# Reshaping a minibinder's interface with a bacterial YkuD domain

The target is a bacterial YkuD domain-containing protein. Its binding site is formed mostly by loops, where lysines and arginines lie among small polar residues and aromatic rings.

Target sequence: MAVILGDGWELLVVRRFEQARKTPRGEKIRTVGTYEVYHDGVRQADPSLQGQMAESRGPGANRPRANGKRVAEGRYALATQGTPETKYHTFEYDRSERSSGRPKPGFEITVPGPRTGILVHPGTGFLASVGCLNPCTNLPDETENIDYAGSRRRVIALIDDMAAFLGRHFPSSGELFIPRGFAVIDGEP

Starting minibinder, 63 residues: SEEERVKEFLASVADDHGLDPDEFFEFAKSHDPAYFQEMLSADELDDNGDIVDLIDAFKKSRQ

Backbone model:
């Protein structure tokens, strides 16, 4: 069980259930949870800082590499994303909701062990990627797709809020730990 | 092969969006060859923002 500590910028993700979609190629499974943001333990009421979160199926595991699963429960440090070669950037990304806008917004959750590249980034479809987290809304059951524009808007809102709250402590370039920035991931449904 | 891996990925995308998987695959190859080559060389395939533009273009082409 992972809990908010009331220190820094904390993205709380509470996993609620798994949804299974039958397709001609087999069964797809995603985890759906809720998220909200805390500033030094104070929950942010702004609707753009709350929603649902889609992830891979469980059980949560930080090893081995490429295991196809959601990350384990924990309180994890965050890092900025982006080199010239990467798709997702925490800085100077295209601020539109357009899927063609490049670079795309995102930031990293740093988990212990061999799994790297666990990002919070925009999603679409039933589940956009393996191991990553996609902010979204309106996933009451397995028939709903992630709305890309809404997902991208939410990632941008999270980055904007994090940068504003942390101020001068927020890094100025990619691939740096974000002092006082955390994701708190709770639940194993 | 890499092309088979991309075909399986695009079929999964097509399922999510109610598209014919074979027609969508051929459309991806012809409509956006640069993106298709990007998918062939990618270590990981994901259903990201570039795929939404491809889906929208495909749907428009079928109107």
């Amino acid at each position: 069980m992972a809990v908010i500590l009331g220190d820094g910028w904390e993205l709380l993700v509470v996993r609620r259930f798994e949804q299974a979609r039958k397709t001609p190629r087999g069964e797809k499974i995603r985890t759906v949870g809720t998220y909200e943001v805390y500033h030094d333990g104070v929950r942010q009421a702004d609707p753009s800082l709350q929603g649902q979160m889609a992830e891979s199926r469980g059980p949560g595991a930080n090893r081995p590499r490429a295991n196809g699963k959601r990350v384990a429960e924990g309180r994890y440090a965050l890092a900025t994303q982006g080199t010239p070669e990467t798709k997702y950037h925490t800085f100077e990304y295209d601020r539109s909701e357009r899927s063609s806008g490049r670079p795309k917004p995102g930031f990293e959750i740093t988990v212990p062990g061999p799994r790297t590249g666990i990002l919070v980034h925009p999603g679409t479809g039933f589940l956009a990627s393996v191991g990553c987290l996609n902010p979204c809304t309106n996933l009451p059951d397995e028939t709903e797709n992630i709305d890309y524009a809404g997902s991208r808007r939410r990632v941008i809102a999270l980055i904007d809020d994090m940068a504003a709250f942390l101020g001068r402590h927020f890094p100025s370039s990619g691939e740096l730990f974000i002092p006082r920035g955390f994701a708190v991931i709770d639940g194993e449904p | 092969s890499e092309e088979e891996r991309v075909k399986e990925f695009l079929a999964s995308v097509a399922d999510d969006h109610g598209l014919d998987p074979d027609e969508f695959f051929e459309f991806a190859k012809s409509h956006d060859p640069a993106y298709f080559q990007e998918m062939l060389s990618a270590d990981e395939l994901d259903d990201n923002g570039d795929i939404v533009d491809l889906i929208d273009a495909f749907k428009k082409s079928r109107q």

None of these binders has been made or tested, so the structures and binding effects are all predictions. Each variant adds mutations to the best design so far.

## 1. H17N+G49N+D50M

The binder's His17, in helix 1, only grazes the target. In helix 4, Gly49 makes a backbone hydrogen bond to target Ser99, and Asp50 forms salt bridges with target Arg102 and Lys104. With H17N+G49N+D50M, the binder is predicted to grip far worse. No reliable bound structure emerges, so lost charge and crowding at position 49 are only possible causes.

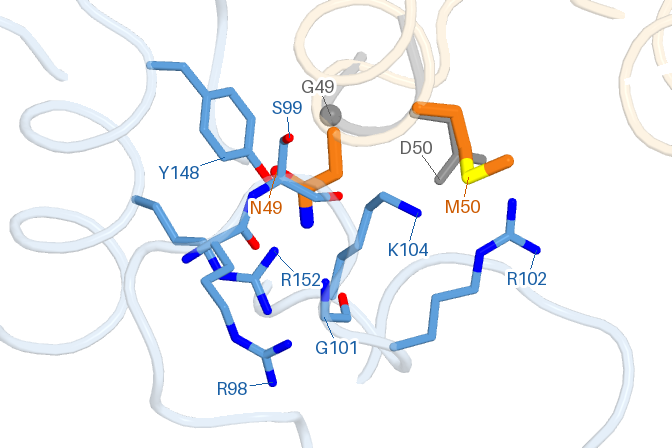
G49N+D50M laid onto the earlier pose, with old side chains gray, new ones orange and target residues, including Ser99, Arg102 and Lys104, blue. Here and below, any dashes link polar atoms that lie close in one sampled model; the text follows the consensus of the predictions, so the two can differ.

## 2. S12D+F36Y+N48P

Binder Ser12 hydrogen-bonds to target Lys28, Phe36 makes no lasting contact, and Asn48 in helix 4 only brushes the site. Together, the mutations leave predicted binding about as it is, and the variant is set aside. Asp12 keeps the backbone bond to Lys28, while Pro48 lies against target His121 through Thr124 and Ala128. Extra contact does not guarantee a gain.

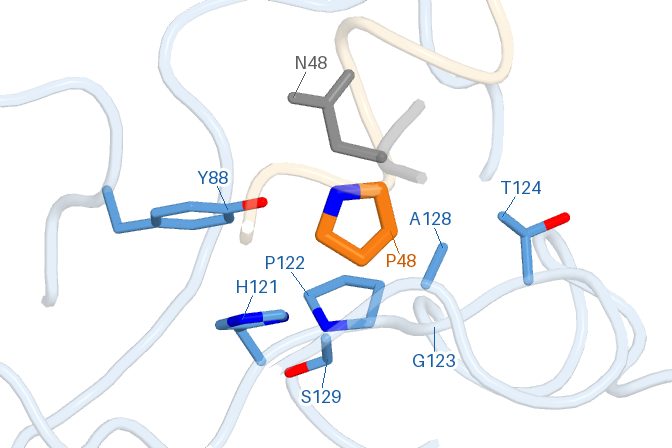
N48P beside target His121 through Thr124 and Ala128.

## 3. S12D+H17F+N48P

The mutations at 12 and 48 return with a replacement for His17, which skims target Thr124, Gly125 and Asn145. Taken as a whole, this variant is expected to bind more tightly, and it becomes the best design so far.

Phe17 rests on target Gly125, Pro48 now also reaches target Tyr148, and binder Asp47 gains a hydrogen bond to target Tyr88. Glycine leaves its backbone open to a flat ring, so Phe17 is a plausible cause, although this variant also differs from the previous one in lacking F36Y.

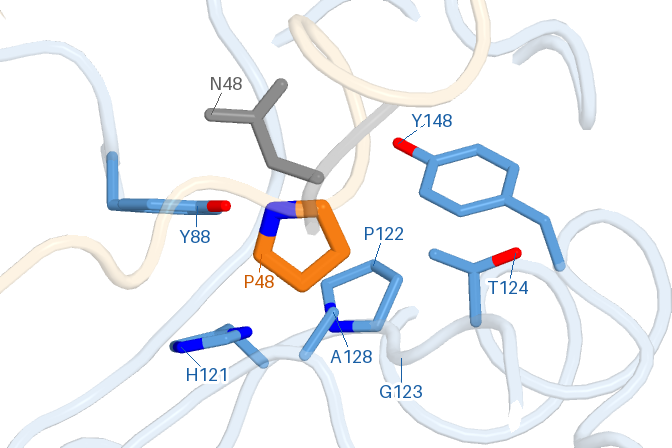
N48P with target Tyr88, His121 through Thr124, Ala128 and Tyr148.

## 4. D12N

Binder Asp12 holds target Lys28 through a backbone hydrogen bond. For the D12N variant, the modelled interface binds much as before, so Asp12 stays. Asn12 keeps that bond and leans on Lys28, suggesting that negative charge here is dispensable.

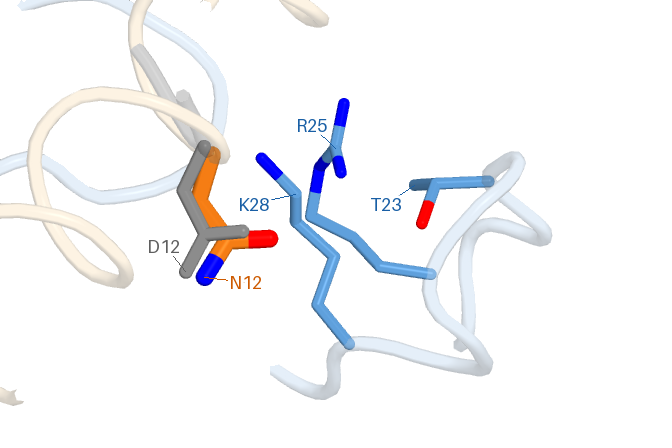
D12N near target Thr23, Arg25 and Lys28.

## 5. A11D+P21Q+E38F

Binder Ala11 sits against target Arg25, which Pro21 in helix 2 just reaches. Glu38 in helix 3 pairs with target Lys87. With these mutations, the predicted grip is far weaker. The binder cannot be placed reliably, so the contacts do not reveal which mutation is responsible.

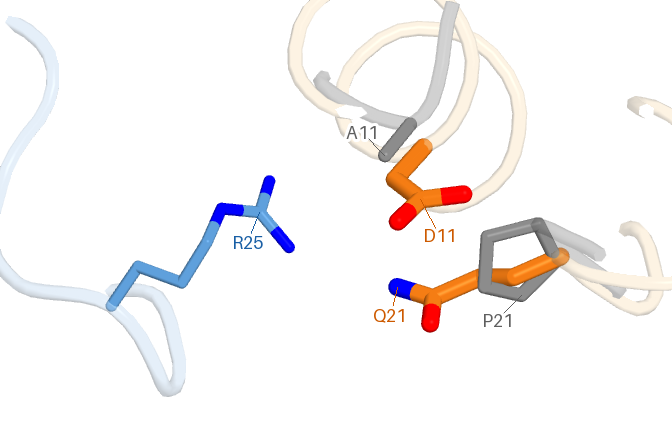
A11D+P21Q beside target Arg25.

## 6. L19M+P48G+G49A

Binder Leu19 lies in a loop without steady contact, Pro48 nestles against the target loop around Thr124, and Gly49 makes only light contact. L19M+P48G+G49A weakens predicted binding. Met19 remains unengaged, Gly48 makes a backbone hydrogen bond to target Tyr88, and Ala49 meets target Ser99 and Lys104. These additions may not repay the loss of the proline's packing.

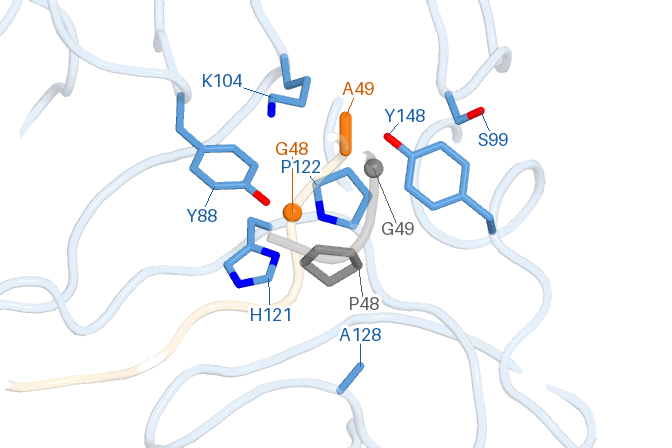
P48G+G49A among target Tyr88, Ser99, Lys104 and Ala128.

## 7. D50A+V52I+D53L

In binder helix 4, Asp50 pairs with target Lys87, Arg102 and Lys104, and Val52 rests on target Ser99, Thr124 and Tyr148. Asp53 hydrogen-bonds to target Ser99 and Ser100 and pairs with Arg102. This variant is expected to bind less tightly than the best design so far.

Ile52 keeps the valine's partners, but Ala50 loses contact and Leu53 merely lies against Ser100. Removing acids from a positively charged patch is the likeliest cost.

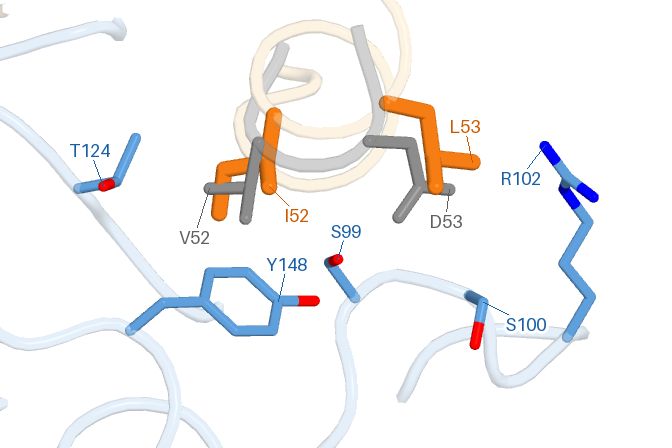
V52I+D53L with target Ser99, Ser100, Arg102, Thr124 and Tyr148.

## 8. P48G

Binder Pro48 contacts target His121 through Thr124, Ala128 and Tyr148. For the P48G variant, the computed interface binds worse. Gly48 only skims this surface. Proline probably supplies both a compact nonpolar ring and a rigid start to helix 4, and glycine offers neither.

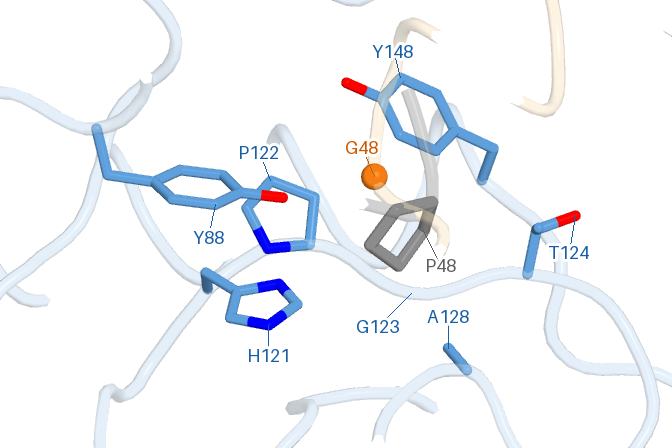
P48G facing target His121 through Thr124, Ala128 and Tyr148.

## 9. A11G

Binder Ala11, in helix 1, leans on target Arg25. With A11G, the binder is predicted to grip about the same, and the mutation is not adopted here. Gly11 hardly reaches Arg25, so the alanine's methyl group appears to add little.

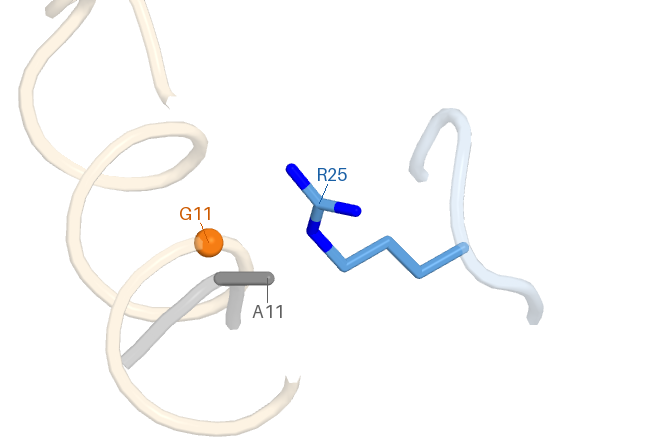
A11G next to target Arg25.

## 10. D47L+P48Y+I51Q

Binder Asp47, in the loop before helix 4, pairs with target Lys87 and Lys104 and hydrogen-bonds to target Tyr88. Pro48 sits on the target's Thr124 loop, while Ile51 has no steady partner. Mutating all three weakens predicted binding.

Leu47 and Gln51 make no lasting contact. Tyr48 meets target Ala128 and Ser129 and makes a backbone hydrogen bond to Tyr88. Losing the acid and losing the proline's fit could both contribute.

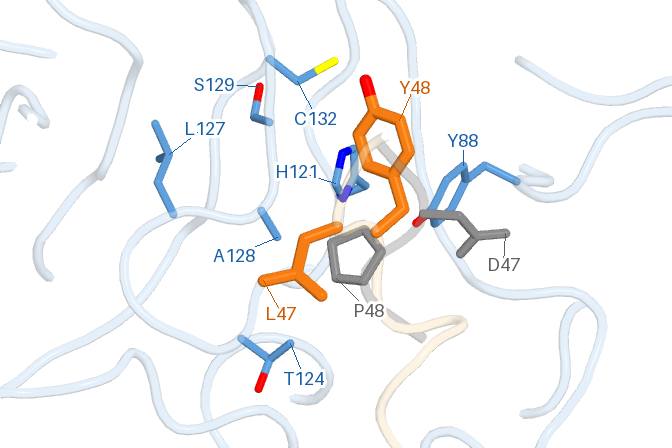
D47L+P48Y near target Tyr88, His121, Ala128 and Ser129.

## 11. F17L

Binder Phe17 lies against target Gly125. Taken alone, F17L is expected to make binding far weaker. Leu17 only brushes target Asn145, and binder Pro48 loses its packing against target Pro122 and Ala128. Hydrophobicity alone seems insufficient: the aromatic ring may help seat other parts of the binder.

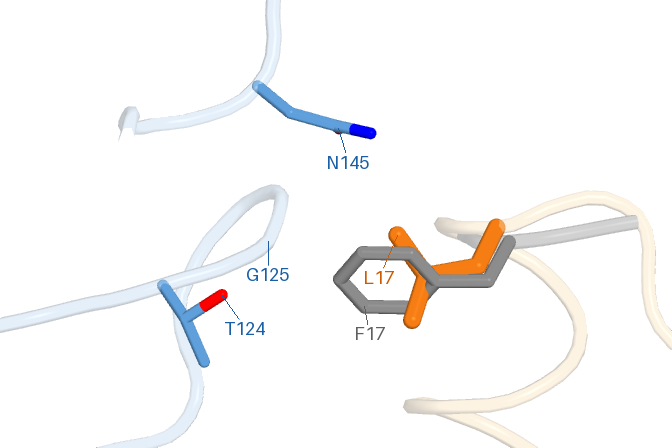
F17L with target Thr124, Gly125 and Asn145.

## 12. E44Q+V52R+D56E

Binder Val52 fits against target Ser99, Thr124 and Tyr148, while Glu44 and Asp56 make only glancing contacts. For this variant, the modelled interface binds worse. Gln44 stays marginal, Glu56 is out of steady contact, and Arg52 keeps Ser99 and Tyr148 but loses Thr124. A long, positive side chain may be poorly suited to this spot near the target's basic residues.

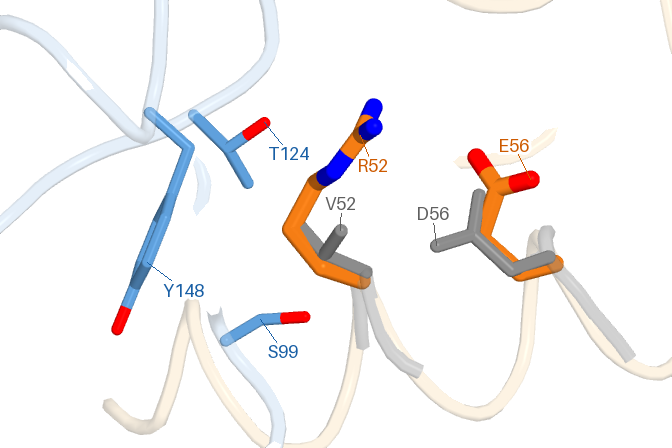
V52R+D56E near target Ser99, Thr124 and Tyr148.

## 13. D46Q

Binder loop residue Asp46 rests on target Ser129. With D46Q, the predicted grip is about the same, so Asp46 stays. Gln46 hydrogen-bonds with target Tyr88, His121 and Gly117 and touches Leu119 and Cys132. Meanwhile, binder Asp15, Asp47 and Asp53 give up some contact, which may offset those gains.

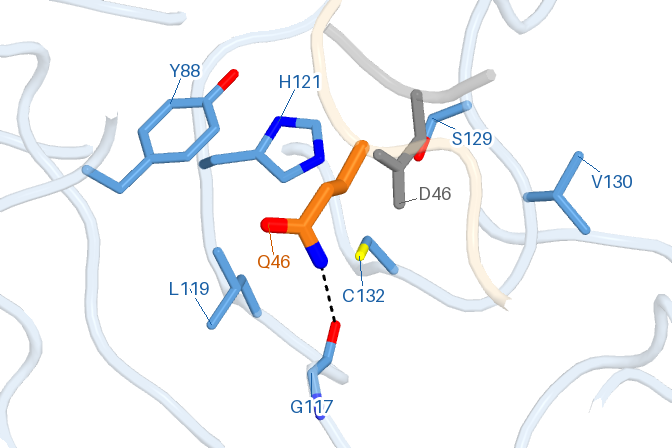
D46Q among target Tyr88, Gly117, Leu119, His121, Ser129 and Cys132.

## 14. P21Y+G49F+D53H

Binder Pro21 and Gly49 touch the target lightly, while Asp53 bonds with target Ser99, Ser100 and Arg102. P21Y+G49F+D53H greatly weakens predicted binding. There is no dependable bound structure to inspect, though added bulk and the lost acid are reasonable suspects.

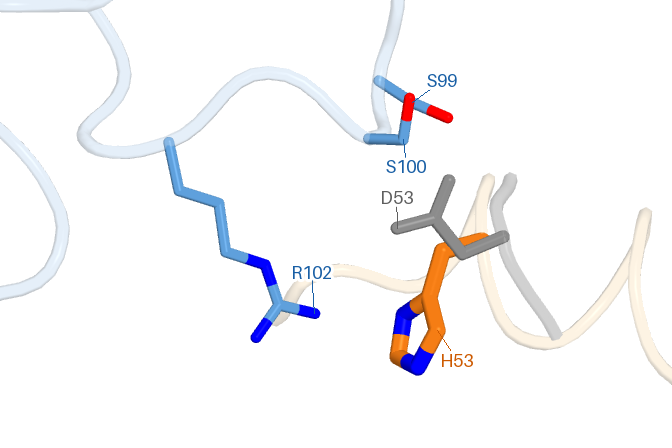
D53H beside target Ser99, Ser100 and Arg102.

## 15. D47R

Binder Asp47 engages target Lys87, Tyr88 and Lys104. On its own, D47R is expected to loosen binding. Arg47 trades those partners for target Gly117, and binder Pro48 loses its packing against target Thr124, Ala128 and Tyr148. The lysines probably repel the reversed charge, disturbing the neighboring fit.

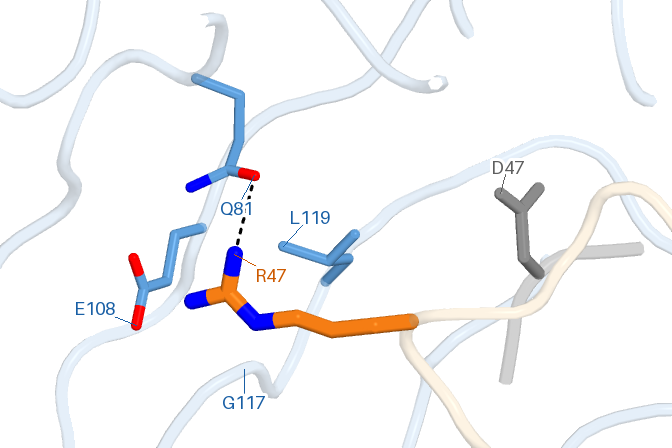
D47R, with the old binder laid onto the new pose, near target Gln81, Glu108, Gly117 and Leu119.

## 16. F9Y+A11G+D50E

Binder Phe9, in helix 1, has no steady target contact. Ala11 leans on target Arg25, and Asp50 pairs with target Lys87, Arg102 and Lys104. For this variant, the computed interface binds better, making it the best design so far.

Tyr9 rests on target Ala128 and hydrogen-bonds to its backbone. Glu50 preserves the salt bridges, Gly11 grazes Arg25, and binder Asp12 now pairs with that arginine. Since A11G alone changes little, the new hydroxyl or the longer acid probably helps, but neither is tested separately.

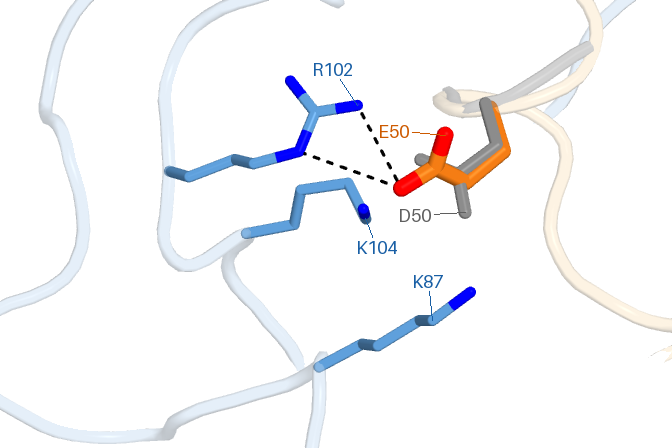
D50E with target Lys87, Arg102 and Lys104.

## 17. E44K

Binder loop residue Glu44 now lies against target Ala66 and Val130 and forms a salt bridge with target Arg115. With E44K, the binder is predicted to grip better, and the mutation is kept.

Lys44 has no steady target contact, so its own interactions do not explain the gain. Binder Asp46 acquires hydrogen bonds to the backbone of target Ser129 and Val130, Asp12 switches its salt bridge to target Lys28, and Glu38 loses its pairing with target Lys87. Releasing position 44 may let the binder's loop settle more favorably.

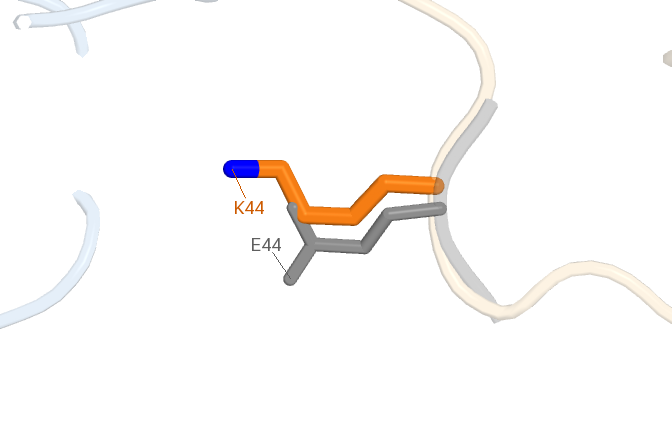
E44K, with the old binder laid onto the new pose and no target residue close enough to draw.

## What the predictions favor

The best design overall is variant 17, which carries F9Y+A11G+S12D+H17F+E44K+N48P+D50E. Its interface is confidently modelled, and it is predicted to bind far better than the starting design.

Final sequence: SEEERVKEYLGDVADDFGLDPDEFFEFAKSHDPAYFQEMLSADKLDDPGEIVDLIDAFKKSRQ

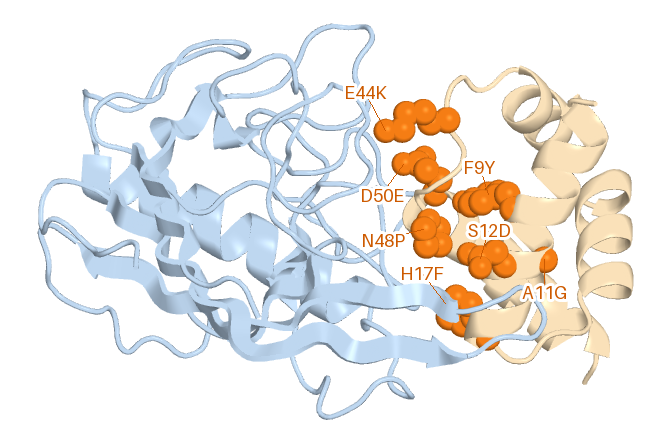
The final complex, with the target pale blue, the binder pale orange and side chains that differ from the start as orange spheres.

The predictions favor acids facing the target's basic and polar groups. In helix 1, binder Asp15 pairs with target Arg25, and Asp16 with target Arg21 and Lys28, although no variant tests either acid. Further along the binder, Asp47 hydrogen-bonds to target Tyr88 and Ser129, Glu50 pairs with target Lys104, and Asp53 hydrogen-bonds to target Ser99.

They also favor a close fit to the target loop around Thr124 and Gly125. Single mutations support an aromatic ring at binder position 17 and proline at 48. Evidence for a compact nonpolar residue at 52 and tyrosine at 9 comes only from combinations. Positions 11, 12 and 46 tolerate the modest single changes tried, and lysine is preferred to glutamate at 44, apparently indirectly.

The clearest choices to avoid in the binder are leucine at 17, glycine at 48 and arginine at 47. Enlarging Gly49 or removing the acids at 50 and 53 also accompanies weaker predicted binding, though always alongside other mutations.